Side-chain swaps in a minibinder against a putative endonuclease

The starting design was an 84-residue helical minibinder, modelled with its third and fourth helices lying against a putative endonuclease from Bacteroidota.

Target sequence, possibly one domain of the protein: MEEFVVYVLYSEKFYKTYTGFTSNILERFKSHNYFAKSGYTIKFRPWKVIQVEFFNKKKDAMKREKFLKMDKVDYSLNL

Starting design: SPLGTLKRLQRRLARRLRTRRAKRALRRVRRAVRRFGRGEITERELVDIFFELRKAVEAEGDPETQKVEIRVAAALLLYIISVR

On binder helix 3, V47, F50 and F51 gathered around target L26, while R44 leaned on target Y34 and D48 paired with target K30. Helix 4 ran from the target's N-terminus across the strand residues between target K48 and F54. All structures and binding outcomes here were predicted by computation, and none came from an assay. Each design was compared with the best one so far, called the baseline. Residues belong to the binder unless marked as the target's.

1. The first design carried K67A/R71L/I80R. K67 had touched target M1 and E3, R71 had formed a salt bridge with target E3 and rested on target F54, and I80 had grazed target K48. What followed for predicted binding was severe impairment. The variant could not be placed reliably, so its contacts were unknown. Removing two positive charges beside an acidic residue may have contributed.

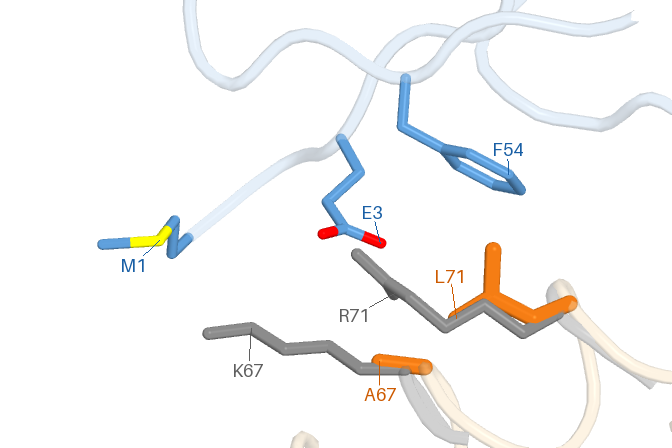
R71L and K67A are laid onto the baseline pose near target M1, E3 and F54, with old side chains gray, new ones orange and target residues blue. Dashes in these pictures mark polar contacts in a single prediction; a bond that most other predictions lack is treated as absent in the text.

2. The swap I70N replaced an isoleucine that lay against target F54. With it, the predicted affinity rose sharply, and this design became the baseline. N70 hydrogen-bonded to the backbone of target S23 and I25, and K67 gained a bond to the backbone of target M1. An amide can both donate and accept hydrogen bonds, so asparagine probably satisfied backbone groups that isoleucine could not.

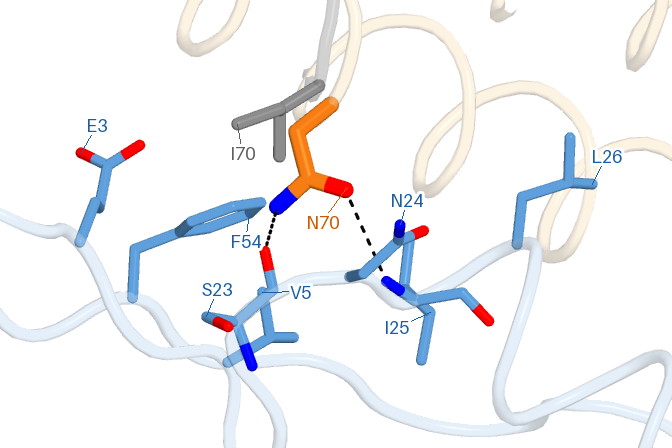
I70N is shown with target S23, N24, I25 and F54.

3. In D48L/R71E/A73R, the old D48 and R71 had formed salt bridges with target K30 and E3, respectively, while A73 had just reached target I25 and L26. I'd call this design a heavy loser for predicted binding. No dependable pose emerged. Removing both ion pairs was a plausible cause, as was crowding by the much larger R73.

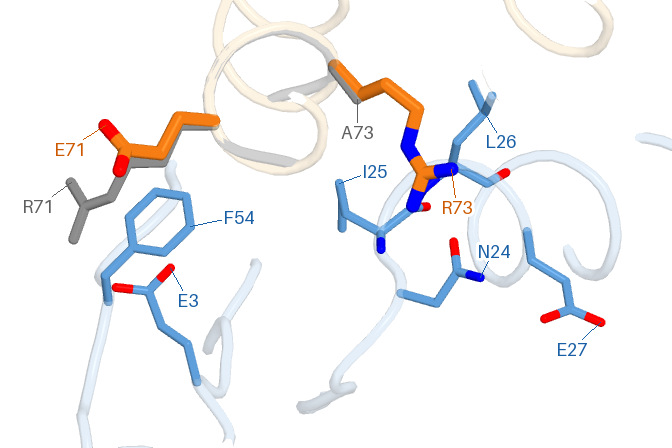
A73R and R71E are laid onto the baseline pose near target E3, I25, L26 and F54.

4. The design E43F/R44K/I81W changed a salt bridge from E43 to target K48, along with the contacts of R44 with target Y34 and I81 with target K48. Its computed annotation was strongly affinity-reducing. F43 settled against target F29 and Y34, and W81 against target W47 and K48, but K44 only brushed target Y34. The aromatic contacts apparently could not make up for what was lost.

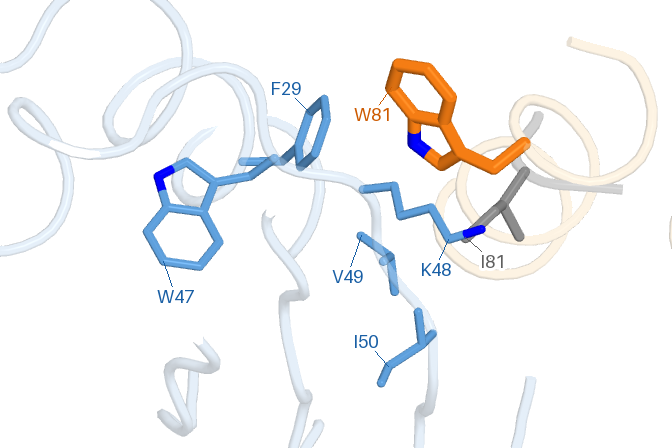
I81W is shown beside target W47, K48 and V49.

5. Next came R44E/R54G/L78I. R44 had rested on target Y34, R54 had hydrogen-bonded to target N24 and touched target L26, and L78 had covered target V49 through V52. The consequence for modelled binding was a large impairment. E44 still met target Y34, but G54 held no lasting contact, I78 lost target V52, and R84 came near the like-charged target K48. Any of these could have mattered, as could the charge reversal at 44 or glycine's tendency to destabilize helices.

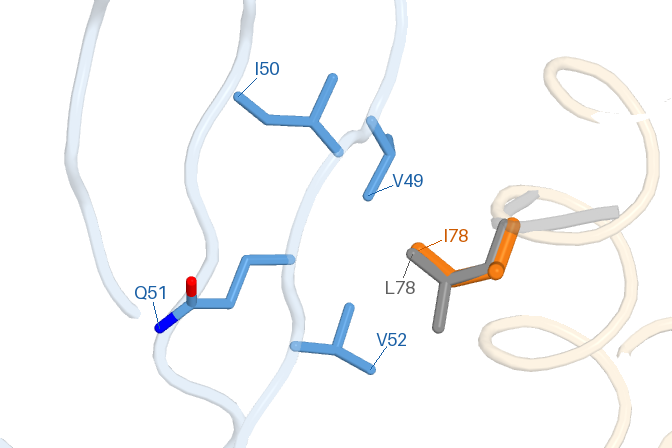
L78I is shown against target V49, I50, Q51 and V52.

6. The swap V47L lengthened a side chain that sat against target K30. With it, the predicted affinity fell. L47 contacted target F29 instead, and F51 also lost target K30. In these surroundings, leucine seemed to shift the packing without extending it.

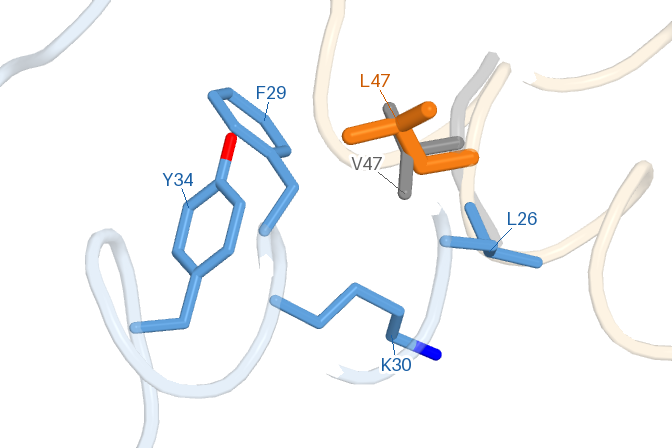
V47L is shown among target L26, F29, K30 and Y34.

7. The swap R44I replaced the arginine lying on target Y34. I'd call it a loser for predicted binding, by a wide margin. I44 still touched that tyrosine, so the contacts alone did not explain the result. Arginine's long chain and flat, charged tip may have suited the aromatic ring better than a short, branched hydrocarbon did.

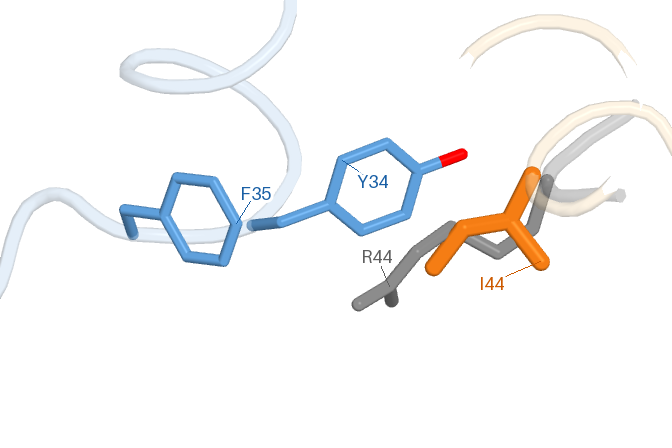
R44I is shown beside target Y34 and F35.

8. Before R54Y/I81A/R84S, R54 had engaged target N24 and L26, I81 had touched target K48, and R84 had lacked a stable partner. The computed annotation was affinity-enhancing, and all three swaps entered the baseline. Y54 lay against target N24 and kept the hydrogen bond to it, A81 still touched target K48, and the S84 backbone hydrogen-bonded to that lysine. R44 also reached target F35, although E43 lost its salt bridge and L78 some packing. Less bulk and positive charge near target K48 may have helped, but no swap was tested alone.

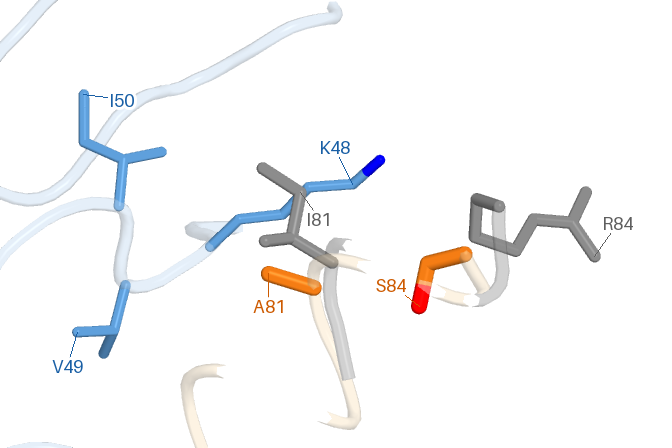
I81A and R84S are shown with target K48, V49 and I50.

9. The swap K67L removed a lysine that hydrogen-bonded to the backbone of target M1 and leaned on target E3. No net effect on predicted binding followed, and lysine was retained. L67 nestled against both residues, suggesting that a positive charge was dispensable here.

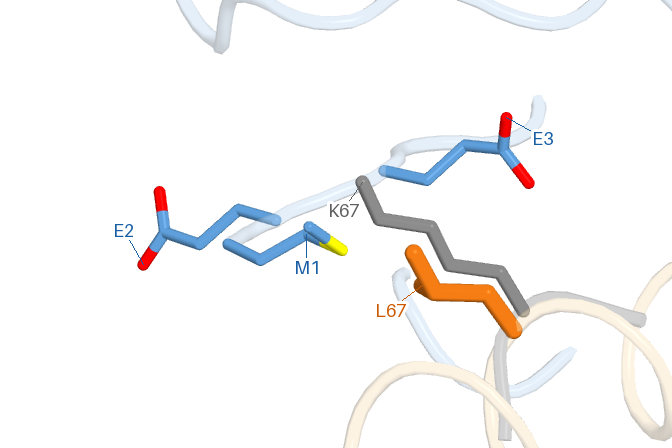
K67L is shown beside target M1, E2 and E3.

10. The design D48E/F50Y/K67W altered D48, paired with target K30; F50, which skimmed target L26; and K67, beside target M1 and E3. With these swaps, the expected affinity fell. E48 kept the salt bridge, Y50 rested on target L26, and W67 touched both of the lysine's partners, hydrogen-bonding to target E3. However, N70 traded its bonds to the target backbone for one to target E3, which may have outweighed the local gains.

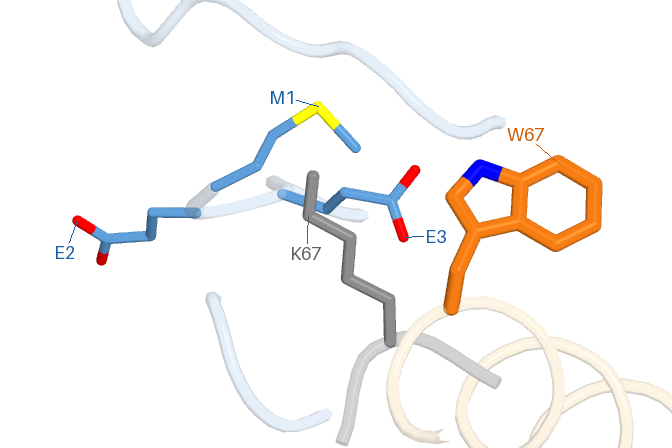
K67W is shown with target M1, E2 and E3.

11. Before E43I/N70R/R71E, E43 had hydrogen-bonded to target Y34, N70 to the backbone of target S23 and I25, and R71 had paired with target E3. I'd call the combination a heavy loser for modelled binding. I43 found target F29, but R70 made only glancing contacts, and E71 placed a negative charge near target E3. Lost hydrogen bonds and repulsion probably both contributed.

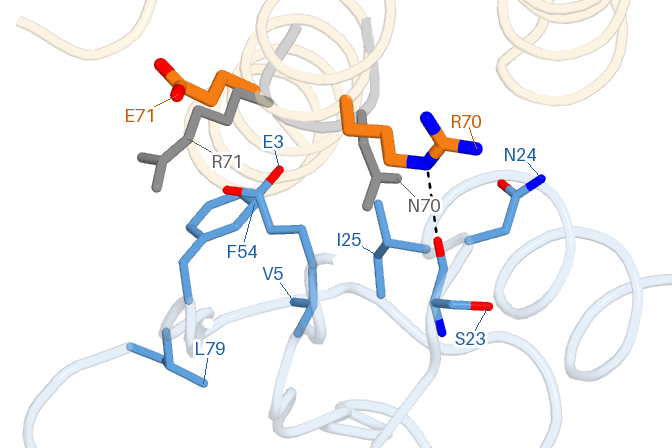
N70R and R71E are shown near target E3, S23, I25 and F54.

12. The design R44Y/K67G/L77F replaced R44 on target Y34 and F35, K67 at the target's N-terminus, and L77 among target I25, F29 and V49. Its predicted annotation was strongly affinity-reducing. F77 added target L26, but Y44 lost target F35, G67 scarcely reached target E3, and S84 lost its hydrogen bond. Given design 7, the missing arginine was a likely contributor.

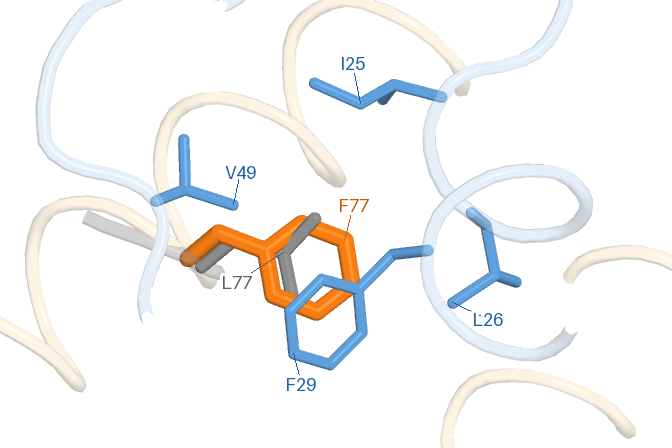
L77F is shown among target I25, L26, F29 and V49.

13. In R44E/L77I/A81V, R44 and L77 began with those same partners, and A81 with target K48. What followed for computed binding was a large impairment. E44 hardly met target Y34, while I77 added target L26 and V81 stayed on target K48. Elsewhere, K67 lost its contacts and N70 its bond to target S23. Position 44 was again suspect, though two beta-branched residues may also have strained helix 4.

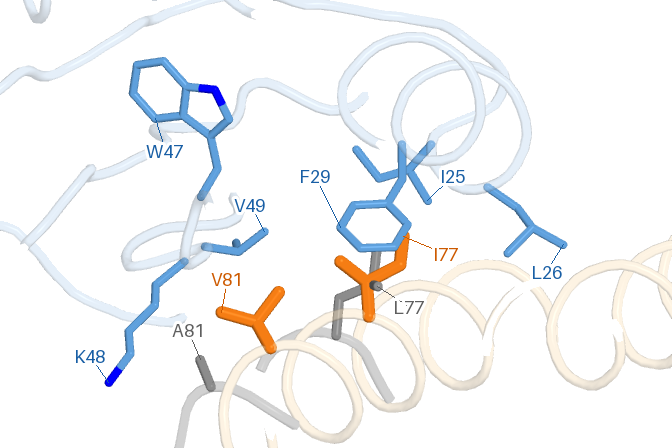
L77I and A81V are shown with target I25, F29, K48 and V49.

14. The design R44P/F50W/R71K changed R44 on target Y34 and F35, F50 at the edge of target L26, and R71 on target E3 and F54. With it, the predicted affinity fell steeply. K71 preserved the arginine's contacts and W50 pressed on target L26, but P44 lost target F35 and S84 its hydrogen bond. Proline lacks a backbone NH and may also have disturbed helix 3.

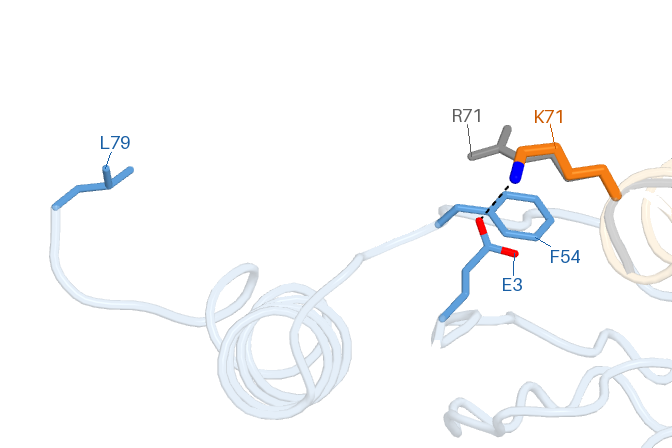
R71K is shown with target E3, F54 and L79.

15. The swap T5W enlarged a helix 1 residue that had no persistent contact with the target. Its computed annotation was affinity-neutral, and the baseline stood. W5 merely brushed target V52 and F54, probably too lightly to matter.

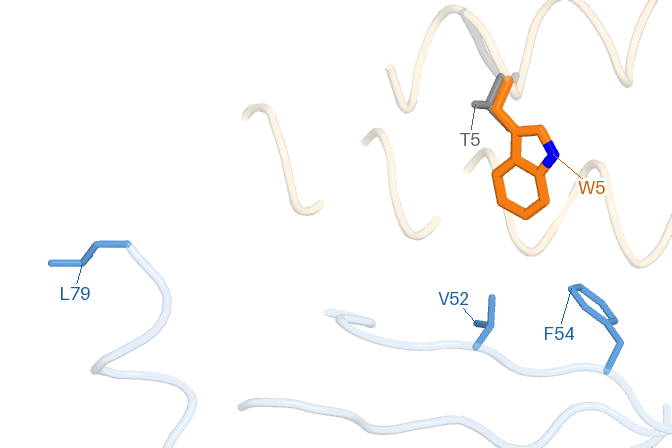
T5W is shown near target V52, F54 and L79.

16. Before V47L/F50M/K67N, V47 had touched target K30, F50 had skimmed target L26, and K67 had engaged target M1 and E3. I'd call this design a winner for predicted binding, and it became the baseline. L47 spanned target L26, F29 and K30, M50 settled on target L26, and N67 hydrogen-bonded to the backbone of target M1 and E3. Since V47L alone had hurt an earlier baseline, its effect may have depended on its neighbours, perhaps with flexible methionine making room.

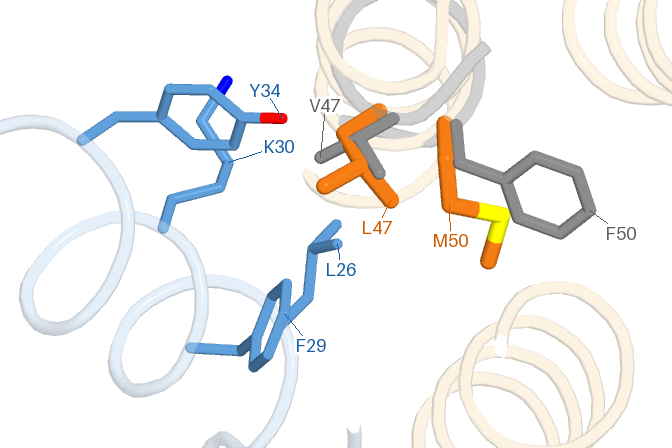
V47L and F50M are shown among target L26, F29, K30 and Y34.

Design 16 was the best overall, carrying V47L/F50M/R54Y/K67N/N70 in place of I70, together with I81A/R84S. Its interface was confidently modelled, and its predicted binding was far better than that of the start.

Final sequence: SPLGTLKRLQRRLARRLRTRRAKRALRRVRRAVRRFGRGEITERELLDIMFELYKAVEAEGDPETQNVENRVAAALLLYIASVS

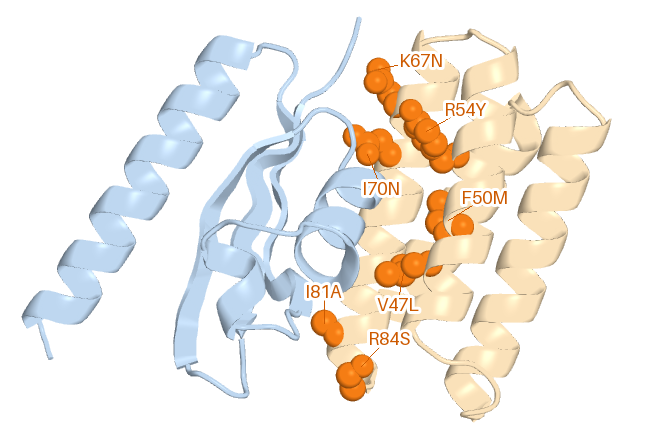
The whole final complex is shown with the target pale blue, the binder pale orange and side chains that differ from the start as orange spheres.

The predictions most clearly favored two residues, each supported by a single swap: asparagine at 70, bonding to the backbone of target S23 and I25, and arginine at 44, against target Y34 and F35. Between them lay a hydrophobic core, with L47, M50 and F51 around target L26, and A74, L77 and L78 along the target's strand. The best design also kept D48 opposite target K30 and R71 opposite target E3. Support for Y54 at target N24, and for small residues at 81 and 84 near target K48, came only as a group, while position 67 tolerated several kinds of side chain.

The predictions argued against replacing R44 and, less directly, against disturbing N70's hydrogen bonds or putting an acid at 71. They gave little reason to add aromatic bulk at the expense of established polar contacts.